# Editing a nanobody against a poplar Copia-like domain

The starting design is a 124-residue nanobody that rests its three binding loops, the CDRs, against a largely helical surface. Its target is a retrotransposon Copia-like N-terminal domain-containing protein from Populus, possibly just one domain of it.

Target sequence: MATENPSAPLPFTTLIHLITVKLSSANYLIWHSQILPFIASQDVLVGHIDGSIVPHPKFDSLNSQTPSDKYLSWKEANQHLFCLLRSSLTGEALAEIVGLFTAHDVWLALETTFNHRSKAREIHLKDE

Starting nanobody: QVQLVESGGSLVQPGGSLRLSCAASGRTSSIFTTGWFRQAPGKEREFVAAIRRNGGSTNYADSAKGRFTLSRDNTKNTVYLQMNSLKPDDTAVYYCAAMGLTTRPESPELYVYWGQGTQVTVSS

All structures and binding outcomes here are computed, not measured. Numbering runs sequentially along each chain, without an antibody scheme, and residues belong to the nanobody unless assigned to the target.

In CDR1, Phe32 lies against target Leu36, Ala40 and Val46. In CDR2, Arg52 forms a salt bridge with target Asp50, and Asn54 touches target Val46. CDR3 supplies the rest, including Leu101 against target Leu36, Ile49 and Trp107, and hydrogen bonds from Thr102 and Thr103 to target Glu111. Each design is built from the running best, initially this one, and compared with it.

## R52H/L110E

What happens with histidine at 52 and glutamate at 110?

Prediction: Computed binding goes down sharply. Arg52 pairs with target Asp50, and Leu110 rests against target Glu111. The variant has no reliable pose, so its contacts are unknown, but putting one carboxylate beside another could be costly.

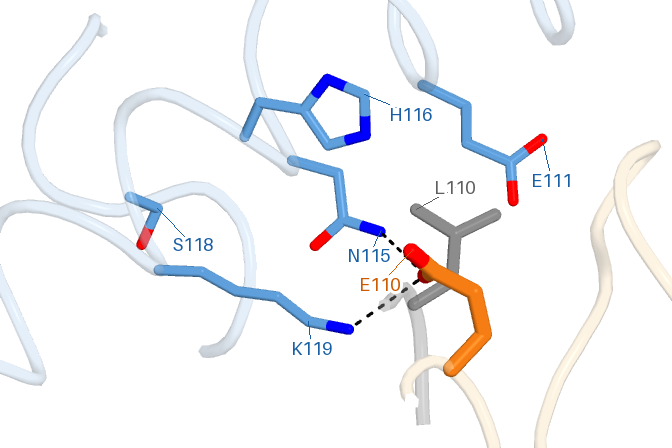
L110E near target Glu111 and Asn115, with the old side chain gray, the new one orange and target residues blue. The close-ups each come from a single predicted structure, whose polar contacts are dashed; a bond that most other predictions lack is treated as absent in the text.

## F32L/T102L

How does leucine fare at both 32 and 102?

Prediction: Predicted binding is weaker. The variant cannot be placed with confidence. Leucine offers less surface than Phe32 to the hydrophobic patch around target Leu36, and lacks a hydroxyl to replace Thr102's bond with target Glu111. Either loss could matter.

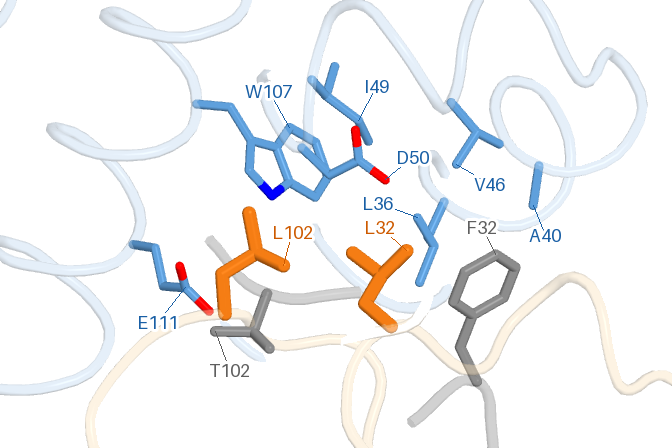
F32L/T102L with target Leu36, Ala40, Val46 and Glu111.

## G100Y/E109D

What if CDR3 gains a ring and shortens an acid?

Prediction: Predicted affinity is much lower. Gly100 only grazes target His32, while Glu109 makes a backbone hydrogen bond with target Ser118. No dependable pose emerges, though tyrosine may crowd the loop or disturb a bend that glycine allows.

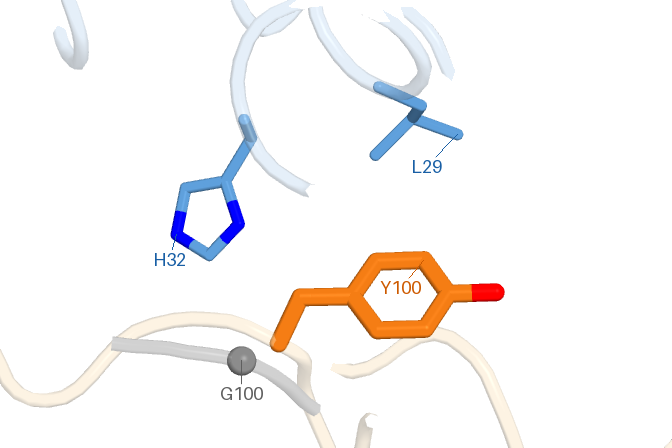
G100Y overlaid on the earlier pose, with target Leu29 and His32.

## T103F/L110F

What do phenylalanines at 103 and 110 do?

Prediction: Computed binding goes down, and the pose is uncertain. Thr103 nestles against target His104, Trp107 and Leu108 and bonds to target Glu111, which Leu110 also touches. A ring at 103 adds bulk and removes a hydroxyl, plausibly a poor trade, although L110F may contribute.

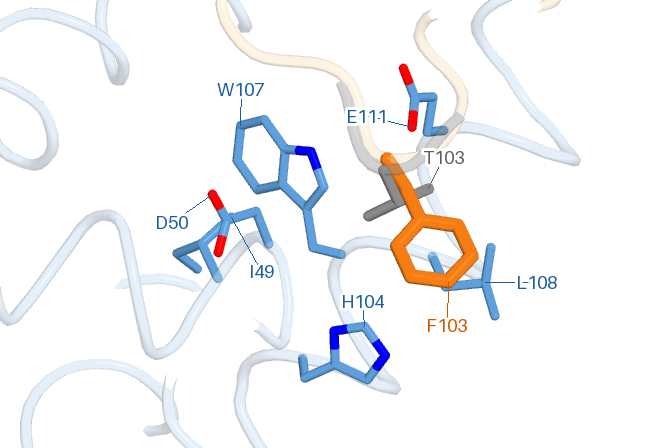
T103F with target His104, Trp107, Leu108 and Glu111.

## T102N/Y111F

How do asparagine at 102 and phenylalanine at 111 compare?

Prediction: Predicted binding is reduced, with no trustworthy pose. Tyr111 has only a glancing contact with target Ser118. Asparagine can donate hydrogen bonds, but its different shape may not reproduce Thr102's link to target Glu111.

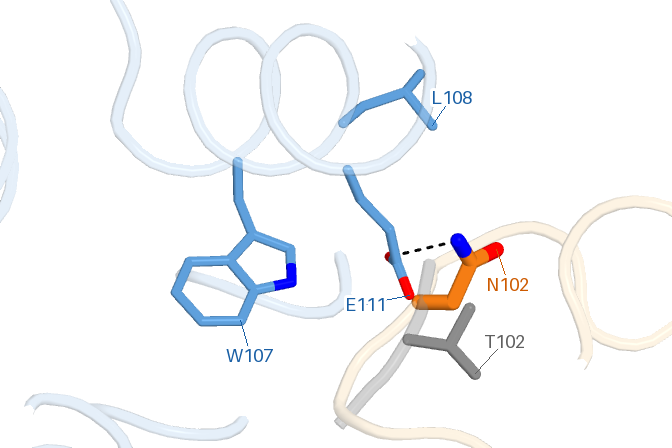
T102N with target Trp107, Leu108 and Glu111.

## R104M/Y111N

What follows from methionine at 104 and asparagine at 111?

Prediction: Predicted binding is far weaker, and the variant's placement is unresolved. Arg104 brushes target Leu108, Glu111 and Thr112, and Tyr111 brushes target Ser118. Such light contacts do not explain the drop. Arginine's charge may suit its acidic neighbor, or these residues may support the loop.

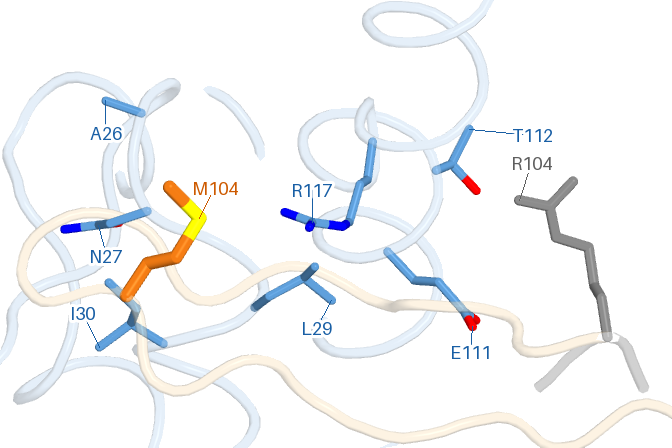
R104M overlaid on the earlier pose, with target Leu29, Glu111 and Thr112.

## R52K/N54Y

How does CDR2 respond to lysine and tyrosine?

Prediction: Predicted affinity is lower. Lysine keeps the charge that Arg52 presents to target Asp50, while tyrosine is much larger than Asn54, which sits against target Val46. Without a credible pose, the cause remains open.

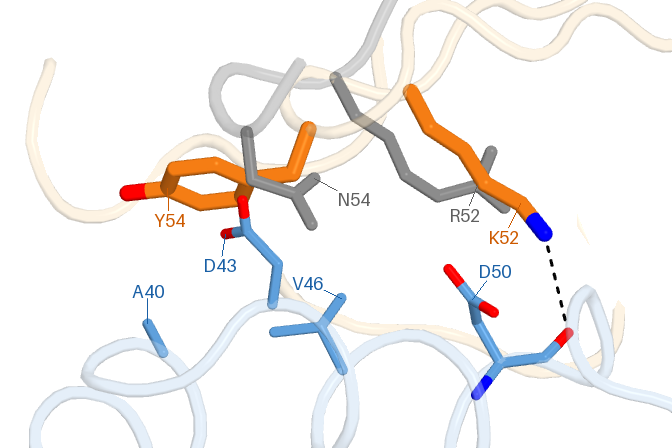
R52K/N54Y with target Asp43, Val46 and Asp50.

## T102N/R104L

What about asparagine at 102 with leucine at 104?

Prediction: Computed binding falls steeply, leaving no settled pose. The pair alters Thr102's bonding group and removes Arg104's positive charge, both beside target Glu111. That acid may need polar partners of a particular shape, though neither edit is isolated.

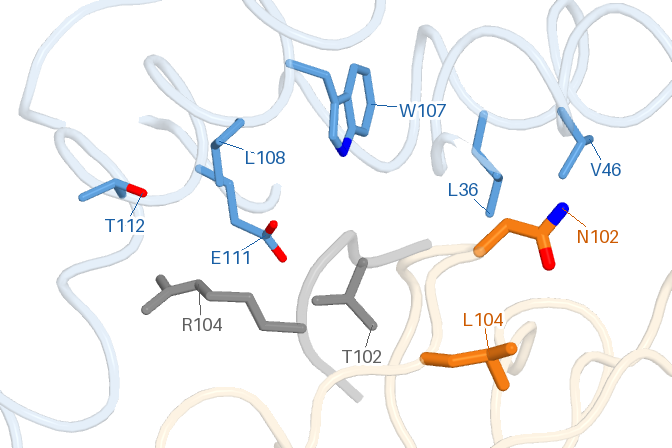
T102N/R104L overlaid on the earlier pose, with target Trp107, Leu108, Glu111 and Thr112.

## S30D/R52P

What do aspartate in CDR1 and proline in CDR2 bring?

Prediction: Predicted binding is improved, and this design becomes the running best. Ser30 had no stable target contact, whereas Asp30 hydrogen-bonds to target Ser33. Pro52 gives up the salt bridge to target Asp50 and makes no lasting contact, so that bridge is dispensable here. The gain could reflect the new bond, a stiffer CDR2, or both.

With both edits carried forward, Asn54 bonds to target Asp43, Leu110 also reaches target Asn115, and Val112 rests on target Leu29.

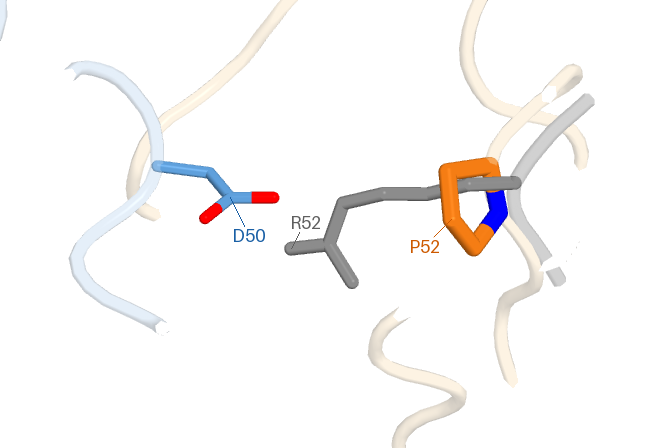
R52P beside target Asp50.

## N54Y/E109K

What happens with tyrosine at 54 and a charge reversal at 109?

Prediction: Predicted binding is weaker, and the nanobody adopts a different pose. In place of Asn54's bond to target Asp43, Tyr54 lies among target Gln42, Val44, Leu45, Ala77 and His80, with hydrogen bonds to the last and through backbone atoms nearby. Position 109 trades a faint contact with target Lys119 for one with target His17. A richly connected residue evidently does not guarantee a better overall interface.

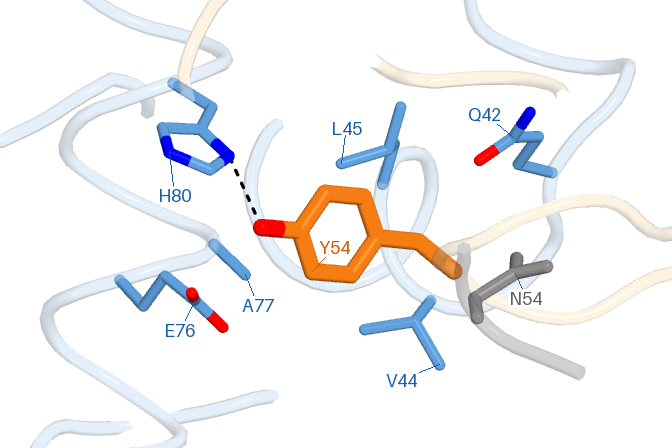
N54Y with the old binder overlaid on the new pose, near target Gln42, Val44, Leu45 and His80.

## P108K/V112D

How do two new charges in CDR3 fare?

Prediction: Predicted affinity is far lower, with no convincing pose. Pro108 has no persistent target contact but may brace the loop. Val112 meets target Leu29, a hydrophobic neighbor likely to suit aspartate poorly.

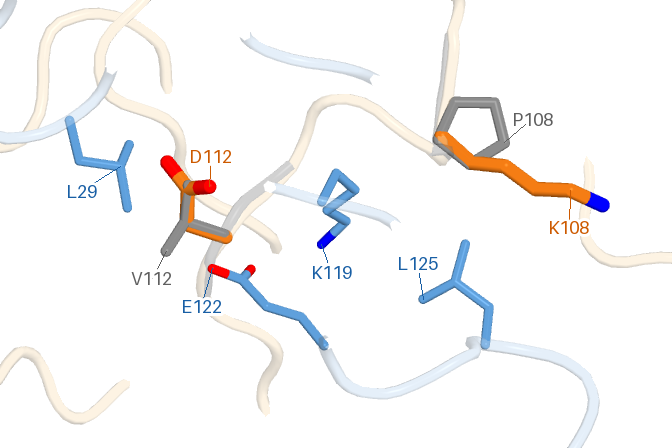
P108K/V112D overlaid on the earlier pose, with target Leu29, Lys119 and Glu122.

## T102L/L110Y

What comes of leucine at 102 and tyrosine at 110?

Prediction: Computed binding drops heavily, and the pose is undetermined. Leucine cannot supply Thr102's side-chain bond to target Glu111. Tyrosine may also fit awkwardly where Leu110 lies against target Glu111 and Asn115.

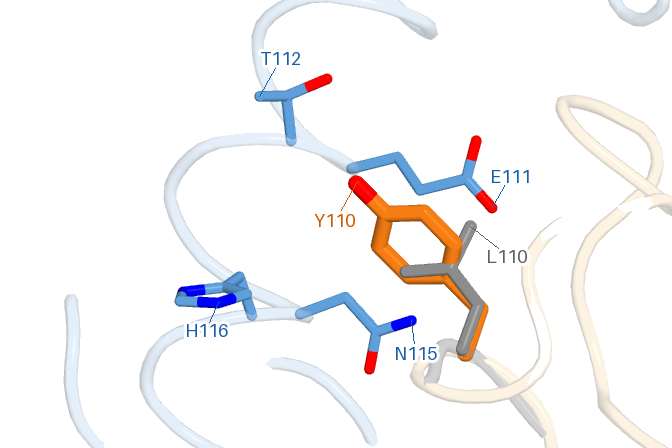
L110Y overlaid on the earlier pose, with target Glu111, Thr112 and Asn115.

## S29L/T102F

What if positions 29 and 102 both turn hydrophobic?

Prediction: Predicted binding is greatly reduced. Ser29 only skims target Leu36, and the variant yields no firm pose to show whether leucine fits there. Phenylalanine, like the other replacements for Thr102, removes the hydroxyl that probably suits target Glu111.

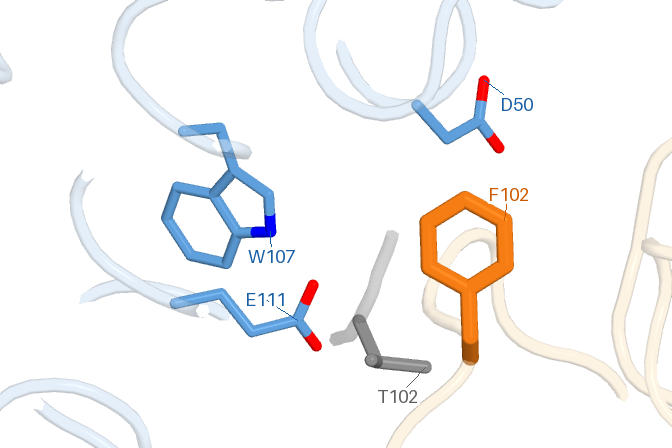
T102F with target Asp50, Trp107 and Glu111.

## S57N/G100W

How do asparagine at 57 and tryptophan at 100 perform?

Prediction: Predicted binding is much weaker, with no reliable placement. Ser57, in CDR2, has no regular target contact. Gly100 sits close to target His32, and this result, together with the G100Y pair, suggests little room for a ring.

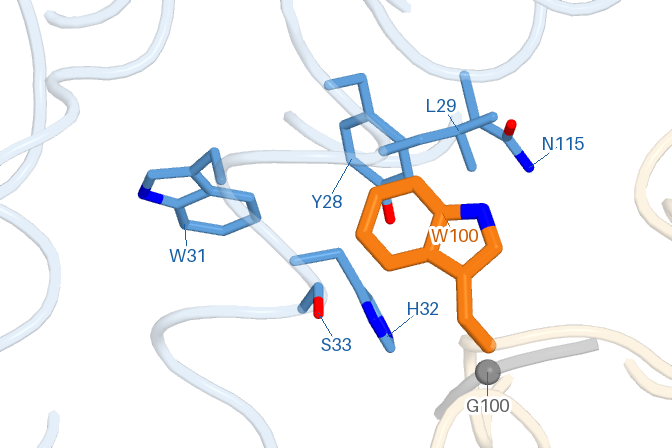
G100W overlaid on the earlier pose, with target Tyr28, Leu29 and His32.

## S57G/L110M

What is the effect of glycine at 57 and methionine at 110?

Prediction: Predicted binding is essentially unchanged, so the running best stays. Position 57 still makes no consistent contact. Met110 keeps leucine's contact with target Glu111 and swaps packing against target Asn115 for a backbone hydrogen bond, while Thr103 loses touch with target Trp107. A flexible nonpolar chain seems acceptable at 110.

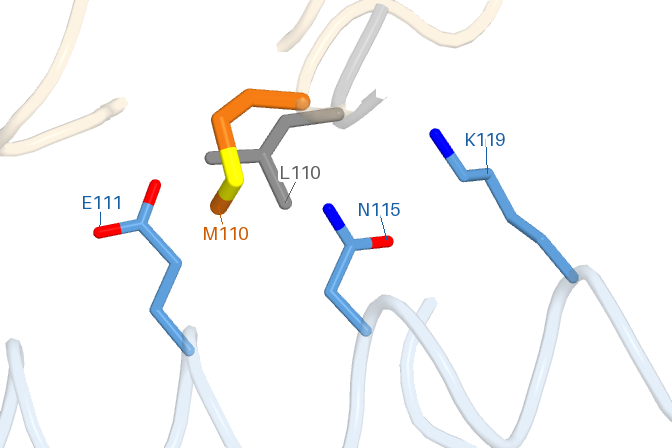
L110M with target Glu111, Asn115 and Lys119.

## L101W/L110W

What happens when two CDR3 leucines become tryptophans?

Prediction: Computed binding goes far down, and no clear pose remains. Leu101 tucks against target Ile39, Ile49 and Trp107, with backbone hydrogen bonds to target His32 and Trp107. Tryptophan may overfill that site, or the space Leu110 occupies beside target Glu111 and Asn115.

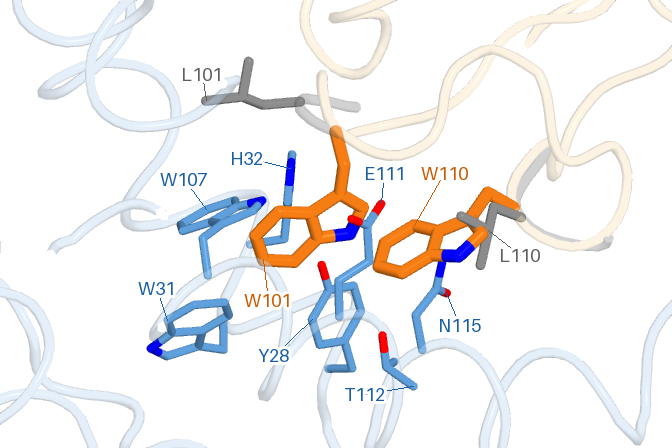
L101W/L110W overlaid on the earlier pose, with target His32, Trp107, Glu111 and Asn115.

## F32Y/V112W

What do tyrosine at 32 and tryptophan at 112 do?

Prediction: Predicted affinity is much higher, making this the running best. Tyr32 keeps phenylalanine's contacts with target Leu36, Ala40 and Val46. Trp112 retains valine's contact with target Leu29, extends to target His32 and hydrogen-bonds to target Asn115. Its broad ring and NH group offer a plausible explanation, although the edits are not tested apart. Asp30 loses its bond to target Ser33 but stays in contact.

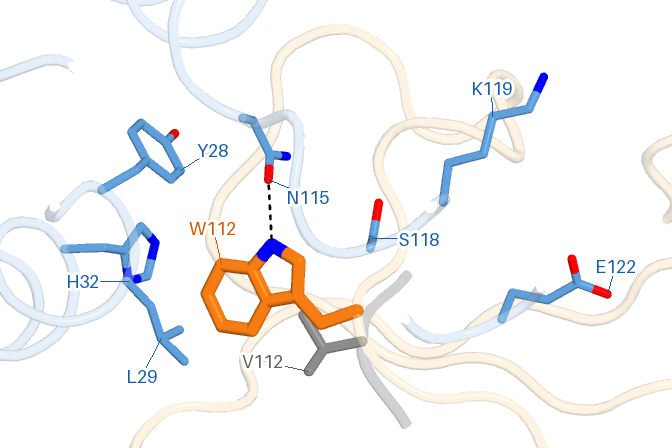
V112W with target Tyr28, Leu29, His32 and Asn115.

## The resulting design

The overall best carries S30D/F32Y/R52P/V112W. Its predicted binding is far stronger than the starting design's, and its interface is modelled with confidence.

Final nanobody: QVQLVESGGSLVQPGGSLRLSCAASGRTSDIYTTGWFRQAPGKEREFVAAIPRNGGSTNYADSAKGRFTLSRDNTKNTVYLQMNSLKPDDTAVYYCAAMGLTTRPESPELYWYWGQGTQVTVSS

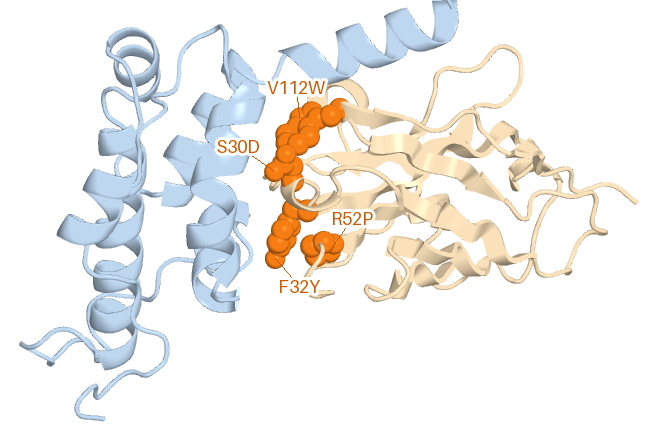
The final complex, with the target pale blue, the binder pale orange and side chains that differ from the start as orange spheres.

## What this target wants

The predictions favor an interface carried mainly by CDR3. Leu101 fills the hydrophobic site at target Ile39, Ile49 and Trp107. Thr102 and Thr103 offer small hydroxyl-bearing side chains to target Glu111, while Arg104 lies along target Leu108 and bonds to target Thr112. Leucine or methionine suits 110, and tryptophan at 112 spans target Leu29, His32 and Asn115.

Outside CDR3, they favor an aromatic ring at 32 over target Leu36, Ala40 and Val46, a compact polar Asn54 beside target Asp43, and Asp30 together with Pro52. A salt bridge to target Asp50 is optional.

Because every edit comes paired, the cautions are inferences. The predictions argue against replacing Thr102 or Arg104, placing rings at 54, 100, 101, 103 or 110, and putting an acid at 110 or 112.